# Mutating a nanobody against the sulfurtransferase TusA

The target is TusA from Bacillales, a small sulfur-carrier protein. The binder, a nanobody, sits on a site formed by a cysteine-bearing loop and the neighboring helices.

Target sequence: MNIDLQLDAKGLACPMPIVRTKKAIDTLEAGQILEVTVTDKGSLADIPAWANASKNTILSQEVNGEEITFTIQKG

Starting nanobody: QLQLVESGGGLVQAGGSLRLSCTASGSPYVMGWFRQGPGKEREFVAVIFVGDGSTYYVDSVKGRFTISRDNAKNTLYLQMNSLKSEDTAVYYCAATESIDEDLGYWGKGTRVTVSS

Here is the predicted structure of the unmutated complex.
Amino acid sequence: MNIDLQLDAKGLACPMPIVRTKKAIDTLEAGQILEVTVTDKGSLADIPAWANASKNTILSQEVNGEEITFTIQKG
Amino acid sequence: QLQLVESGGGLVQAGGSLRLSCTASGSPYVMGWFRQGPGKEREFVAVIFVGDGSTYYVDSVKGRFTISRDNAKNTLYLQMNSLKSEDTAVYYCAATESIDEDLGYWGKGTRVTVSS
Repeated sequence: MNIDLQLDAKGLACPMPIVRTKKAIDTLEAGQILEVTVTDKGSLADIPAWANASKNTILSQEVNGEEITFTIQKG
Repeated sequence: QLQLVESGGGLVQAGGSLRLSCTASGSPYVMGWFRQGPGKEREFVAVIFVGDGSTYYVDSVKGRFTISRDNAKNTLYLQMNSLKSEDTAVYYCAATESIDEDLGYWGKGTRVTVSS
């Protein structure tokens, strides 16, 4: 799997991880892959909810310590 | 420099409706509403992207609250329907001029009290 764009959203509080994620994914073409890393615990629920509402697909989600990494395919 | 002025708060019975306004002086990139209930931390309510008008809401208000914006008046609105006592809070308007920064501009807040 090739990541087309990486976004570092560590240290940001809600809603800024979503704001940054939306901005980043809007620069991509359908099918391209965004990787987002956050530290906001609310993003475990918020990013998947946003992706579902915006018709983008969460391909994977990994938690490593305080960091959460999402892989999102632009719909 | 963004300056934000909220208005429209008040006392309303449960099940009622209220519309909040926030007038911005400047060119915000993102605007949103937050609220702080008694004894609680400030929490996110809704956000709107100025450029394309897309919105996102916290789950507890979906279907009841609508965020919108009048670009000509540079004014943000929050339409609150089917109000519950849990919605009682001071509501704050917030904005940023840049996607690369946190929401750095905040209004003084407008109080909403929902009574039974």

Residues are numbered sequentially along each chain, without an antibody numbering scheme. On the target, the loop runs from Gly11 to Pro15. One helical stretch presents the nonpolar Met16, Ile18 and Val19 beside the charged Arg20, Lys22, Lys23 and Asp26, and another presents Asp46, Ala49, Trp50, Ala53 and Ser54.

Every structure and effect described here comes from a computed prediction of the interface, not from measurement. Each mutant is made from the best nanobody so far, called the incumbent, and replaces it only by improving on it.

## 1. Leu103Arg

Is the interaction with the target likely to be reinforced by Leu103Arg?

Yes, a large gain is predicted, and this mutant becomes the incumbent. The leucine rests on target Pro15 and Met16, whereas the arginine only grazes Ala13 and Met16. The binder shifts: its Tyr29 reaches target Val19, its Phe34 reaches Cys14, and its Phe44 trades Cys14 and Pro15 for Ile18. The benefit probably comes from this new seating more than from the arginine's own contacts.

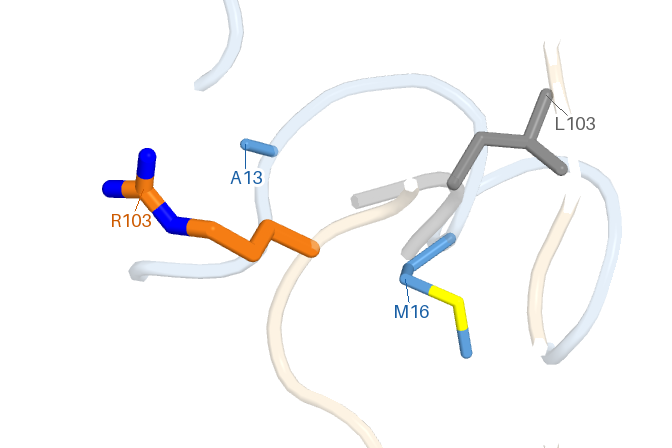
Leu103Arg, with the old binder laid onto the new pose, the old side chain in gray, the new one in orange, and target Ala13 and Met16 in blue. These views use one predicted model apiece and draw its polar contacts as dashes; the text goes by what most predictions agree on, which may be fewer bonds.

## 2. Asp52His

Is binding preserved in the Asp52His mutant?

No, predicted binding is reduced. The aspartate forms a salt bridge with target Lys22, which the histidine only brushes. That charge pair apparently outweighs the cost of lying near the target's like-charged Asp26.

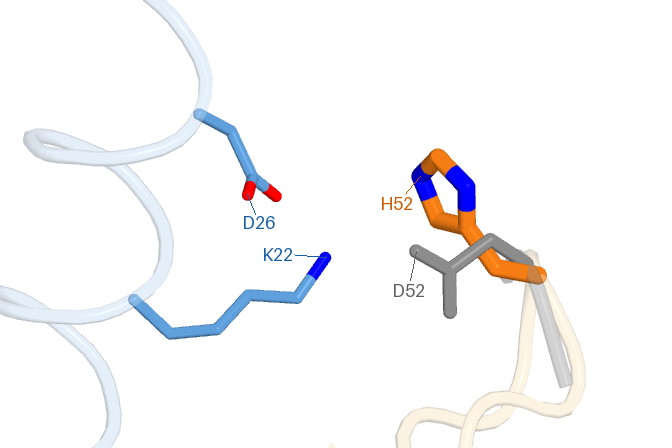
Asp52His beside target Lys22 and Asp26.

## 3. Tyr29Thr/Tyr56Ala/Glu101Met

Were the binder to carry Tyr29Thr/Tyr56Ala/Glu101Met, how would it fare?

Likely worse than the incumbent. Binder Tyr56 spans target Lys22, Trp50, Ala53 and Ser54, while alanine reaches only Ala53. Position 29 lets go of target Val19, and position 101 keeps its backbone hydrogen bond to target Arg20. The lost aromatic packing is a plausible cause, though no mutation is isolated.

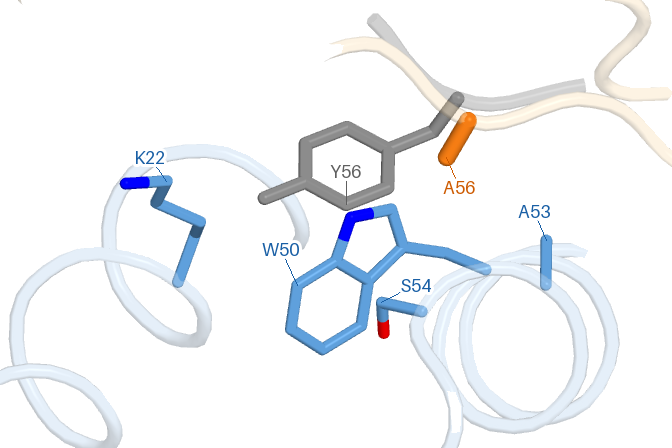
Tyr56Ala with target Lys22, Trp50, Ala53 and Ser54.

## 4. Tyr29Phe/Phe49Met/Tyr56Phe

What happens to binding with Tyr29Phe/Phe49Met/Tyr56Phe?

It is predicted to become much weaker. Target Val19 loses cover twice: binder Phe29 hardly reaches it, and Met49 leaves it, keeping only target Lys22. Binder Phe56 also loses target Ala53. Each change is chemically mild, but their losses may add up.

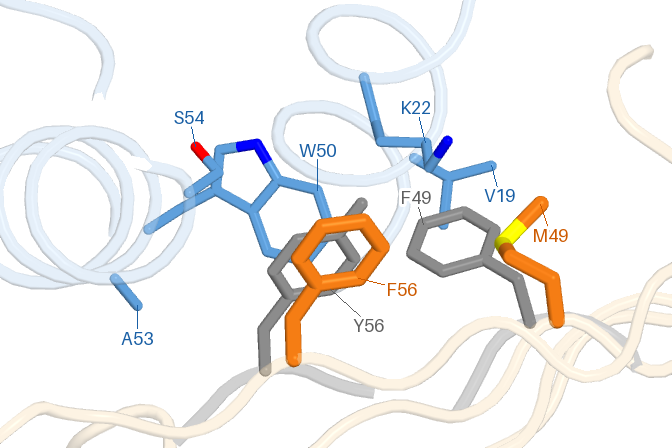
Tyr56Phe and Phe49Met among target Val19, Lys22, Trp50, Ala53 and Ser54.

## 5. Ser54Asp

Is Ser54Asp in the binder likely to strengthen the interaction?

No, it is likely left about as it is, so the serine stays. The aspartate turns a glancing contact with target Lys22 into packing and a salt bridge. It also lies near target Asp26, so repulsion may cancel the attraction.

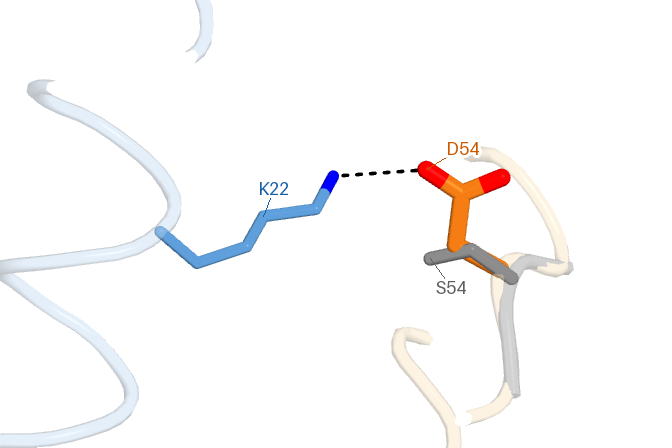
The binder's Ser54Asp beside target Lys22.

## 6. Gly104Arg

Does the Gly104Arg mutant preserve binding?

No, predicted binding falls sharply. The glycine lies lightly against target Ala13 through Met16. Arginine packs against Ala13 and hydrogen-bonds to the Cys14 backbone, but the binder moves, and its Phe44 loses target Asp46, Ala49 and Trp50. There seems to be little room for a large side chain here.

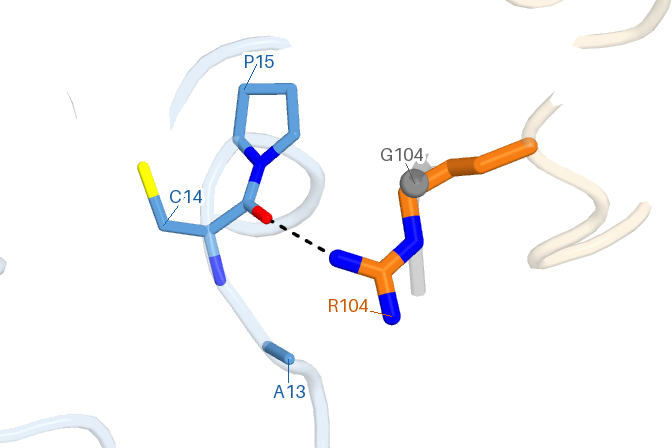
Gly104Arg with target Ala13, Cys14 and Pro15.

## 7. Thr96Phe

How would a binder carrying Thr96Phe compare with the incumbent?

It would likely fare far worse. Threonine fits against both Pro15 and Met16 of the target, while phenylalanine keeps only Met16. Binder Phe44 also loses target Ile18 and Trp50, and binder Glu101 loses its backbone hydrogen bond to target Arg20. The ring probably crowds a spot suited to a compact residue.

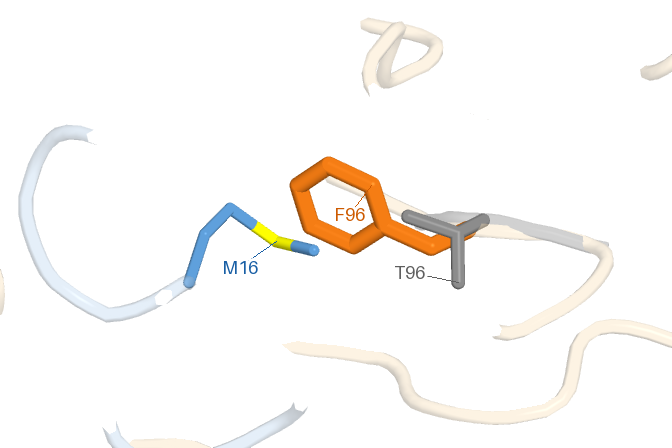
Thr96Phe near target Met16, with the old binder laid onto the new pose.

## 8. Val47Trp/Phe49Gln/Ile99Val

What does Val47Trp/Phe49Gln/Ile99Val do to binding?

Binding is expected to weaken greatly. Binder Trp47 gains target Pro15 and Val19, but binder positions 49 and 30 both lose Val19. The shorter Val99 stops packing against target Arg20, though its backbone hydrogen bond survives. Polar glutamine may be a poor cover for this nonpolar patch, but the other mutations could also contribute.

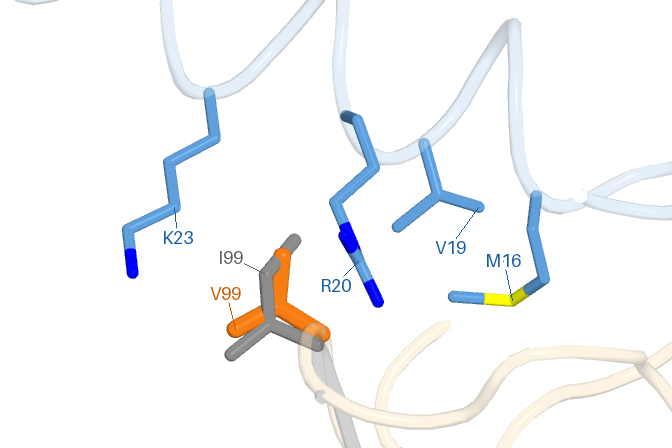
Ile99Val with target Met16, Val19, Arg20 and Lys23.

## 9. Thr55Ile/Glu101Gln/Asp102Lys

Is the interaction likely to be reinforced by Thr55Ile/Glu101Gln/Asp102Lys?

Yes, it is likely reinforced, and all three mutations enter the incumbent. Position 55 has no stable target contact before or after. Position 101 exchanges a backbone hydrogen bond to target Arg20 for packing against Met16, and binder Asp100 also loses its bond to Arg20. Position 102 holds target Leu12 and Ala13 as before. These contacts do not clearly explain the gain.

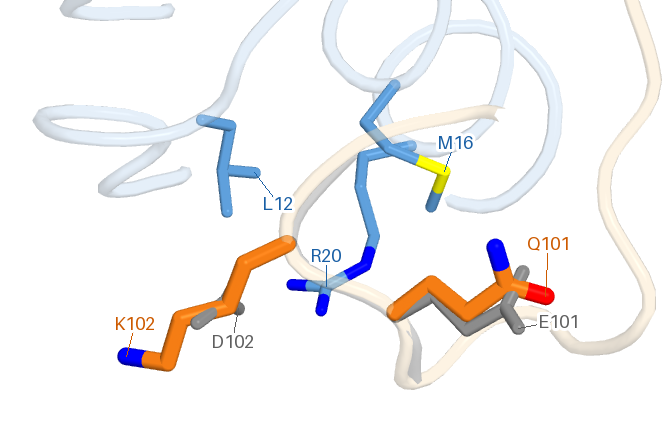
Asp102Lys and Glu101Gln with target Leu12, Met16 and Arg20.

## 10. Phe49Trp

Is binding preserved in the Phe49Trp mutant?

Yes, predicted binding is essentially unchanged, and the incumbent keeps phenylalanine. Both rings lie against target Val19 and Lys22. An aromatic face that reaches both seems sufficient, with no reward for extra size.

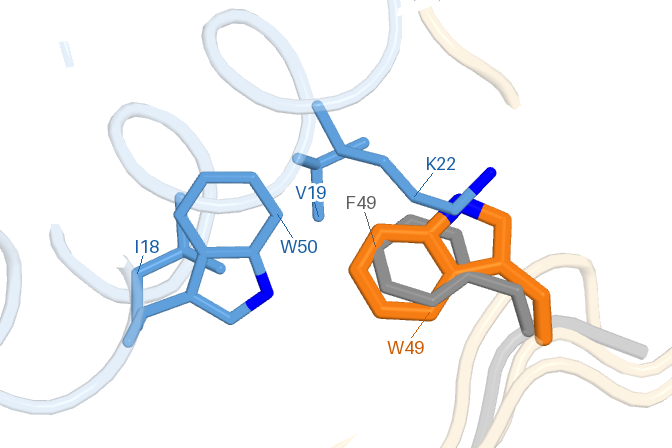
Phe49Trp among target Ile18, Val19, Lys22 and Trp50.

## 11. Tyr56Gly

Were the binder to carry Tyr56Gly, how would it fare?

Likely far worse than the incumbent. The tyrosine's packing across target Lys22, Trp50, Ala53 and Ser54 shrinks to a faint touch on Ala53, and binder Trp106 loses target Pro15. This single mutation points to the tyrosine as an anchor bridging the two helices, although glycine's flexibility may add to the damage.

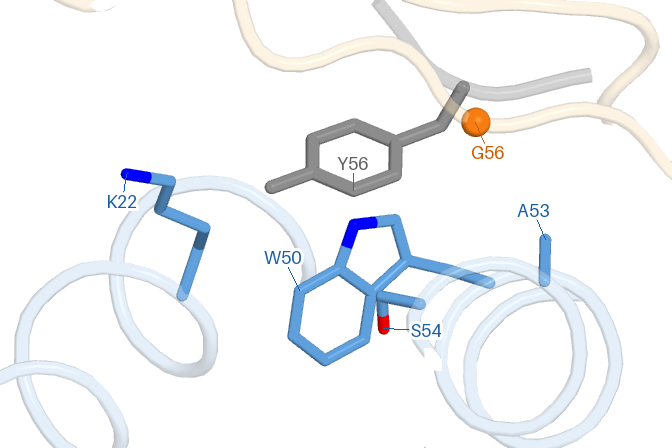
Tyr56Gly with target Lys22, Trp50, Ala53 and Ser54.

## 12. Phe49Met/Ile99Trp/Arg103Val

What happens to binding with Phe49Met/Ile99Trp/Arg103Val?

It is predicted to drop steeply. Positions 49 and 99 both give up target Val19, while binder Val103 settles against target Ala13. Elsewhere, the binder's Phe44 loses target Trp50 and its Thr96 loses Pro15. Uncovering Val19 may matter, as in mutant 4, but so may removing the arginine.

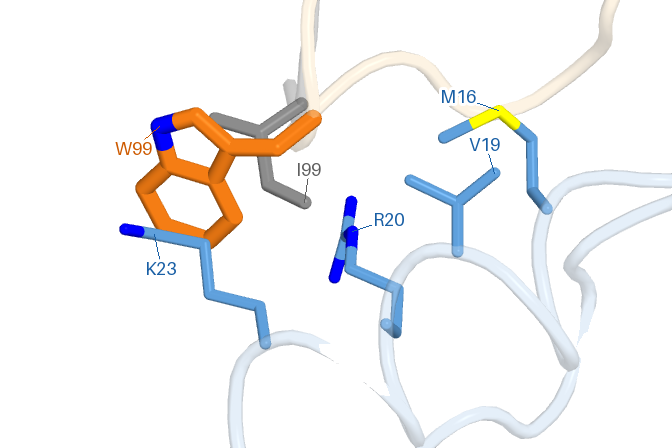
Ile99Trp with target Met16, Val19, Arg20 and Lys23.

## 13. Ser54Tyr/Ile99Phe/Arg103Leu

Is Ser54Tyr/Ile99Phe/Arg103Leu likely to reinforce the interaction?

No, it likely undermines it severely. Binder Tyr54 gains packing against target Lys22 and Trp50, but Phe99 loses target Val19 and Arg20, keeping only Lys23. Binder Leu103 returns to target Pro15 and Met16, and the pose shifts, putting binder Phe44 back on Cys14 and Pro15. This resembles a reversal of mutant 1, though the loss at position 99 may share the blame.

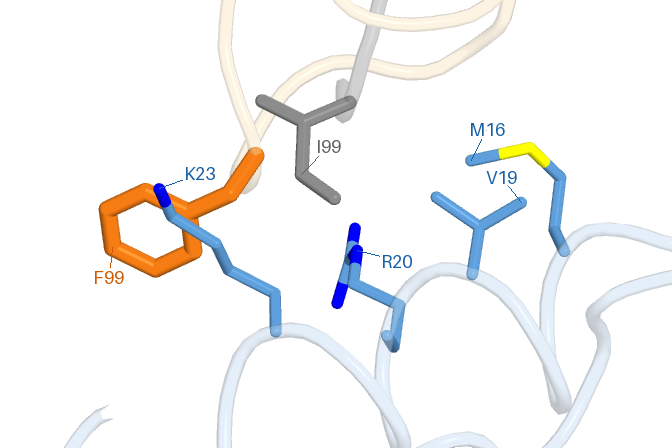
Ile99Phe with target Met16, Val19, Arg20 and Lys23.

## 14. Val30Gln/Tyr56Leu/Ser98Ala

Does the Val30Gln/Tyr56Leu/Ser98Ala mutant preserve binding?

No, computed binding is reduced. Binder Gln30 adds target Pro15 and Met16, but Leu56 cannot match the tyrosine's contact with target Lys22, and position 98 loses its light touch on Met16. The binder's Tyr29 and Phe44 also lose packing. New hydrogen bonds from its Ser54 and Gln101 apparently do not compensate.

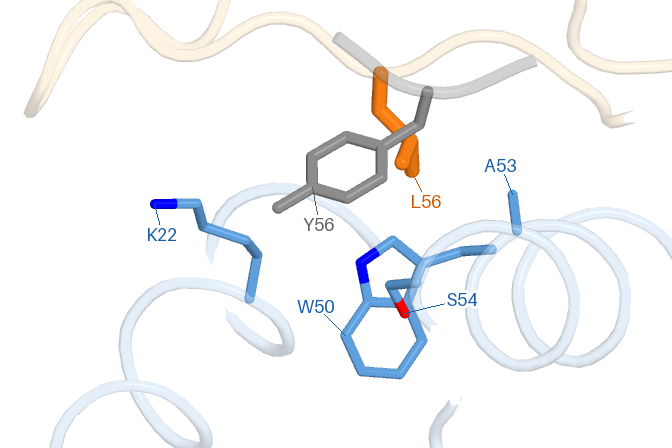
Tyr56Leu with target Lys22, Trp50, Ala53 and Ser54.

## 15. Ile99Trp

How would the binder fare with Ile99Trp alone?

Likely on par with the incumbent, which keeps isoleucine. Tryptophan loses target Val19 but retains the packing against Arg20 and Lys23 and the backbone hydrogen bond to Arg20. The drop in mutant 12 therefore probably arises from its other mutations, or from the combination.

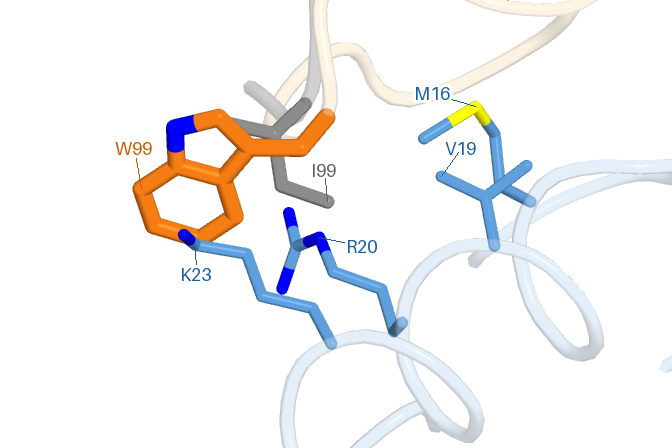
Ile99Trp beside target Met16, Val19, Arg20 and Lys23.

## 16. Lys102Asp

What does Lys102Asp do to binding?

Little change is predicted, and the lysine stays. Either residue leans on target Leu12 and forms a backbone-to-backbone hydrogen bond with Ala13, and neither contact requires a particular charge. This suggests that the gain in mutant 9 owes more to Thr55Ile, Glu101Gln or both.

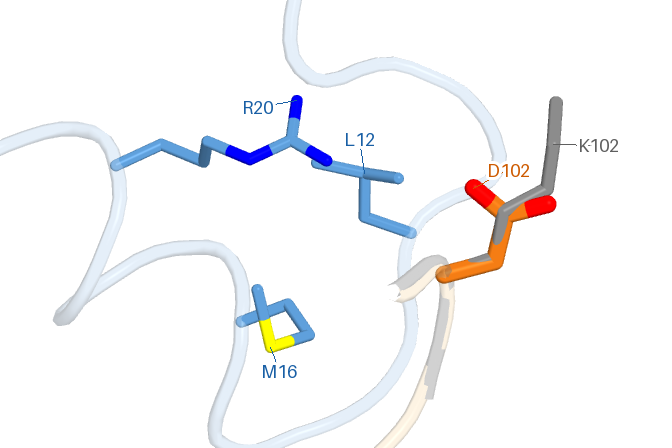
Lys102Asp with target Leu12, Met16 and Arg20.

## 17. Tyr56Thr/Ile99Leu/Gly104Phe

Is the interaction likely to be strengthened by Tyr56Thr/Ile99Leu/Gly104Phe?

No, it is likely much weaker. Binder Phe104 gains packing against target Pro15, Met16 and Val19. However, binder Thr56 loses target Lys22 and Ser54, and binder Leu99 no longer packs against Val19 or Arg20. As in mutant 6, binder Phe44 loses its backbone hydrogen bond to target Asp46, so bulk at position 104 may again contribute.

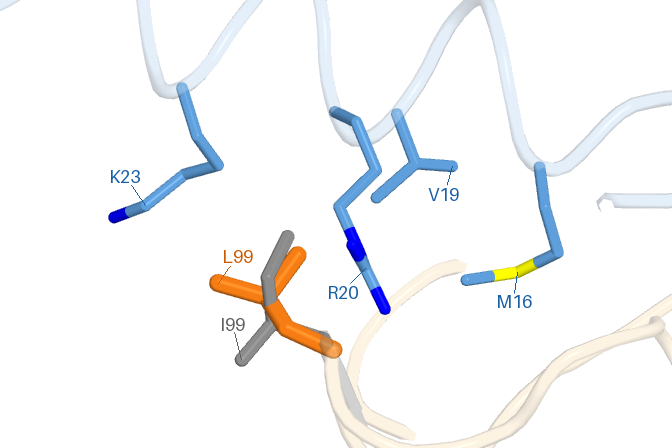
Ile99Leu with target Met16, Val19, Arg20 and Lys23.

## 18. Pro28Val/Val30Phe/Asp100His

Is binding preserved in the Pro28Val/Val30Phe/Asp100His mutant?

It is predicted to be preserved and improved, making this mutant the incumbent. Binder Phe30 covers target Pro15 as well as the Val19 that valine reaches. Position 28 has no lasting contact either way, and position 100 loses a slight one with target Arg20. The binder's Phe44 and Ile99 stop packing against target Asp46 and Arg20, respectively. Wider nonpolar cover by the new ring is a reasonable explanation, but no mutant tests it alone.

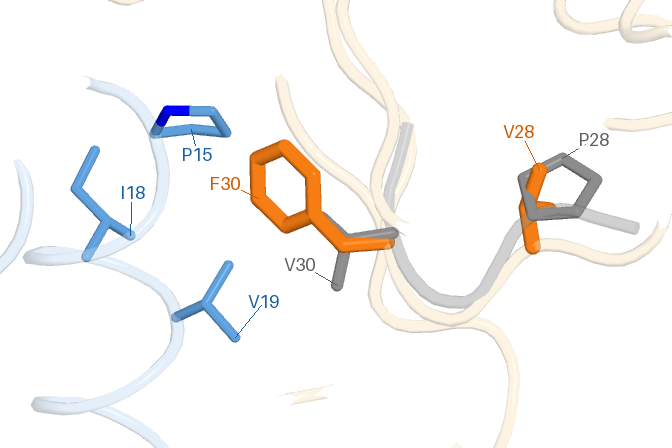
Val30Phe and Pro28Val with target Pro15, Ile18 and Val19.

## The final design

Mutant 18 is the best overall and is predicted to bind far better than the starting nanobody. It carries Pro28Val/Val30Phe/Thr55Ile/Asp100His/Glu101Gln/Asp102Lys/Leu103Arg, accumulated from mutants 1, 9 and 18.

Final sequence: QLQLVESGGGLVQAGGSLRLSCTASGSVYFMGWFRQGPGKEREFVAVIFVGDGSIYYVDSVKGRFTISRDNAKNTLYLQMNSLKSEDTAVYYCAATESIHQKRGYWGKGTRVTVSS

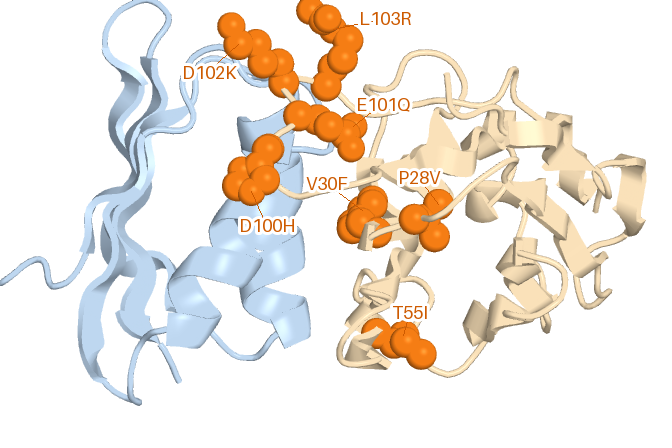
The whole final complex, with the target in pale blue, the binder in pale orange and the side chains that differ from the start as orange spheres.

## What this target wants from a binder

The predictions favor broad nonpolar cover of target Pro15 and Val19, supplied by the binder's Tyr29, Phe30, Phe34, Phe49, Ile99 and Trp106. Tryptophan serves about equally well at position 49 or 99. Around target Trp50, they favor tyrosine at binder position 56 and a pose that keeps binder Phe44 against that helix. Binder Asp52 provides a useful partner for target Lys22, while a second acid at position 54 adds nothing evident.

Along the target's loop, the predictions favor arginine over leucine at binder position 103, a compact threonine at 96 and glycine at 104. Position 102 accepts either charge. They argue against bulk at 96 or 104, removing the acid at 52 and stripping the ring from 56. Less certainly, since these appear only in combinations, they also disfavor nonaromatic residues at 49.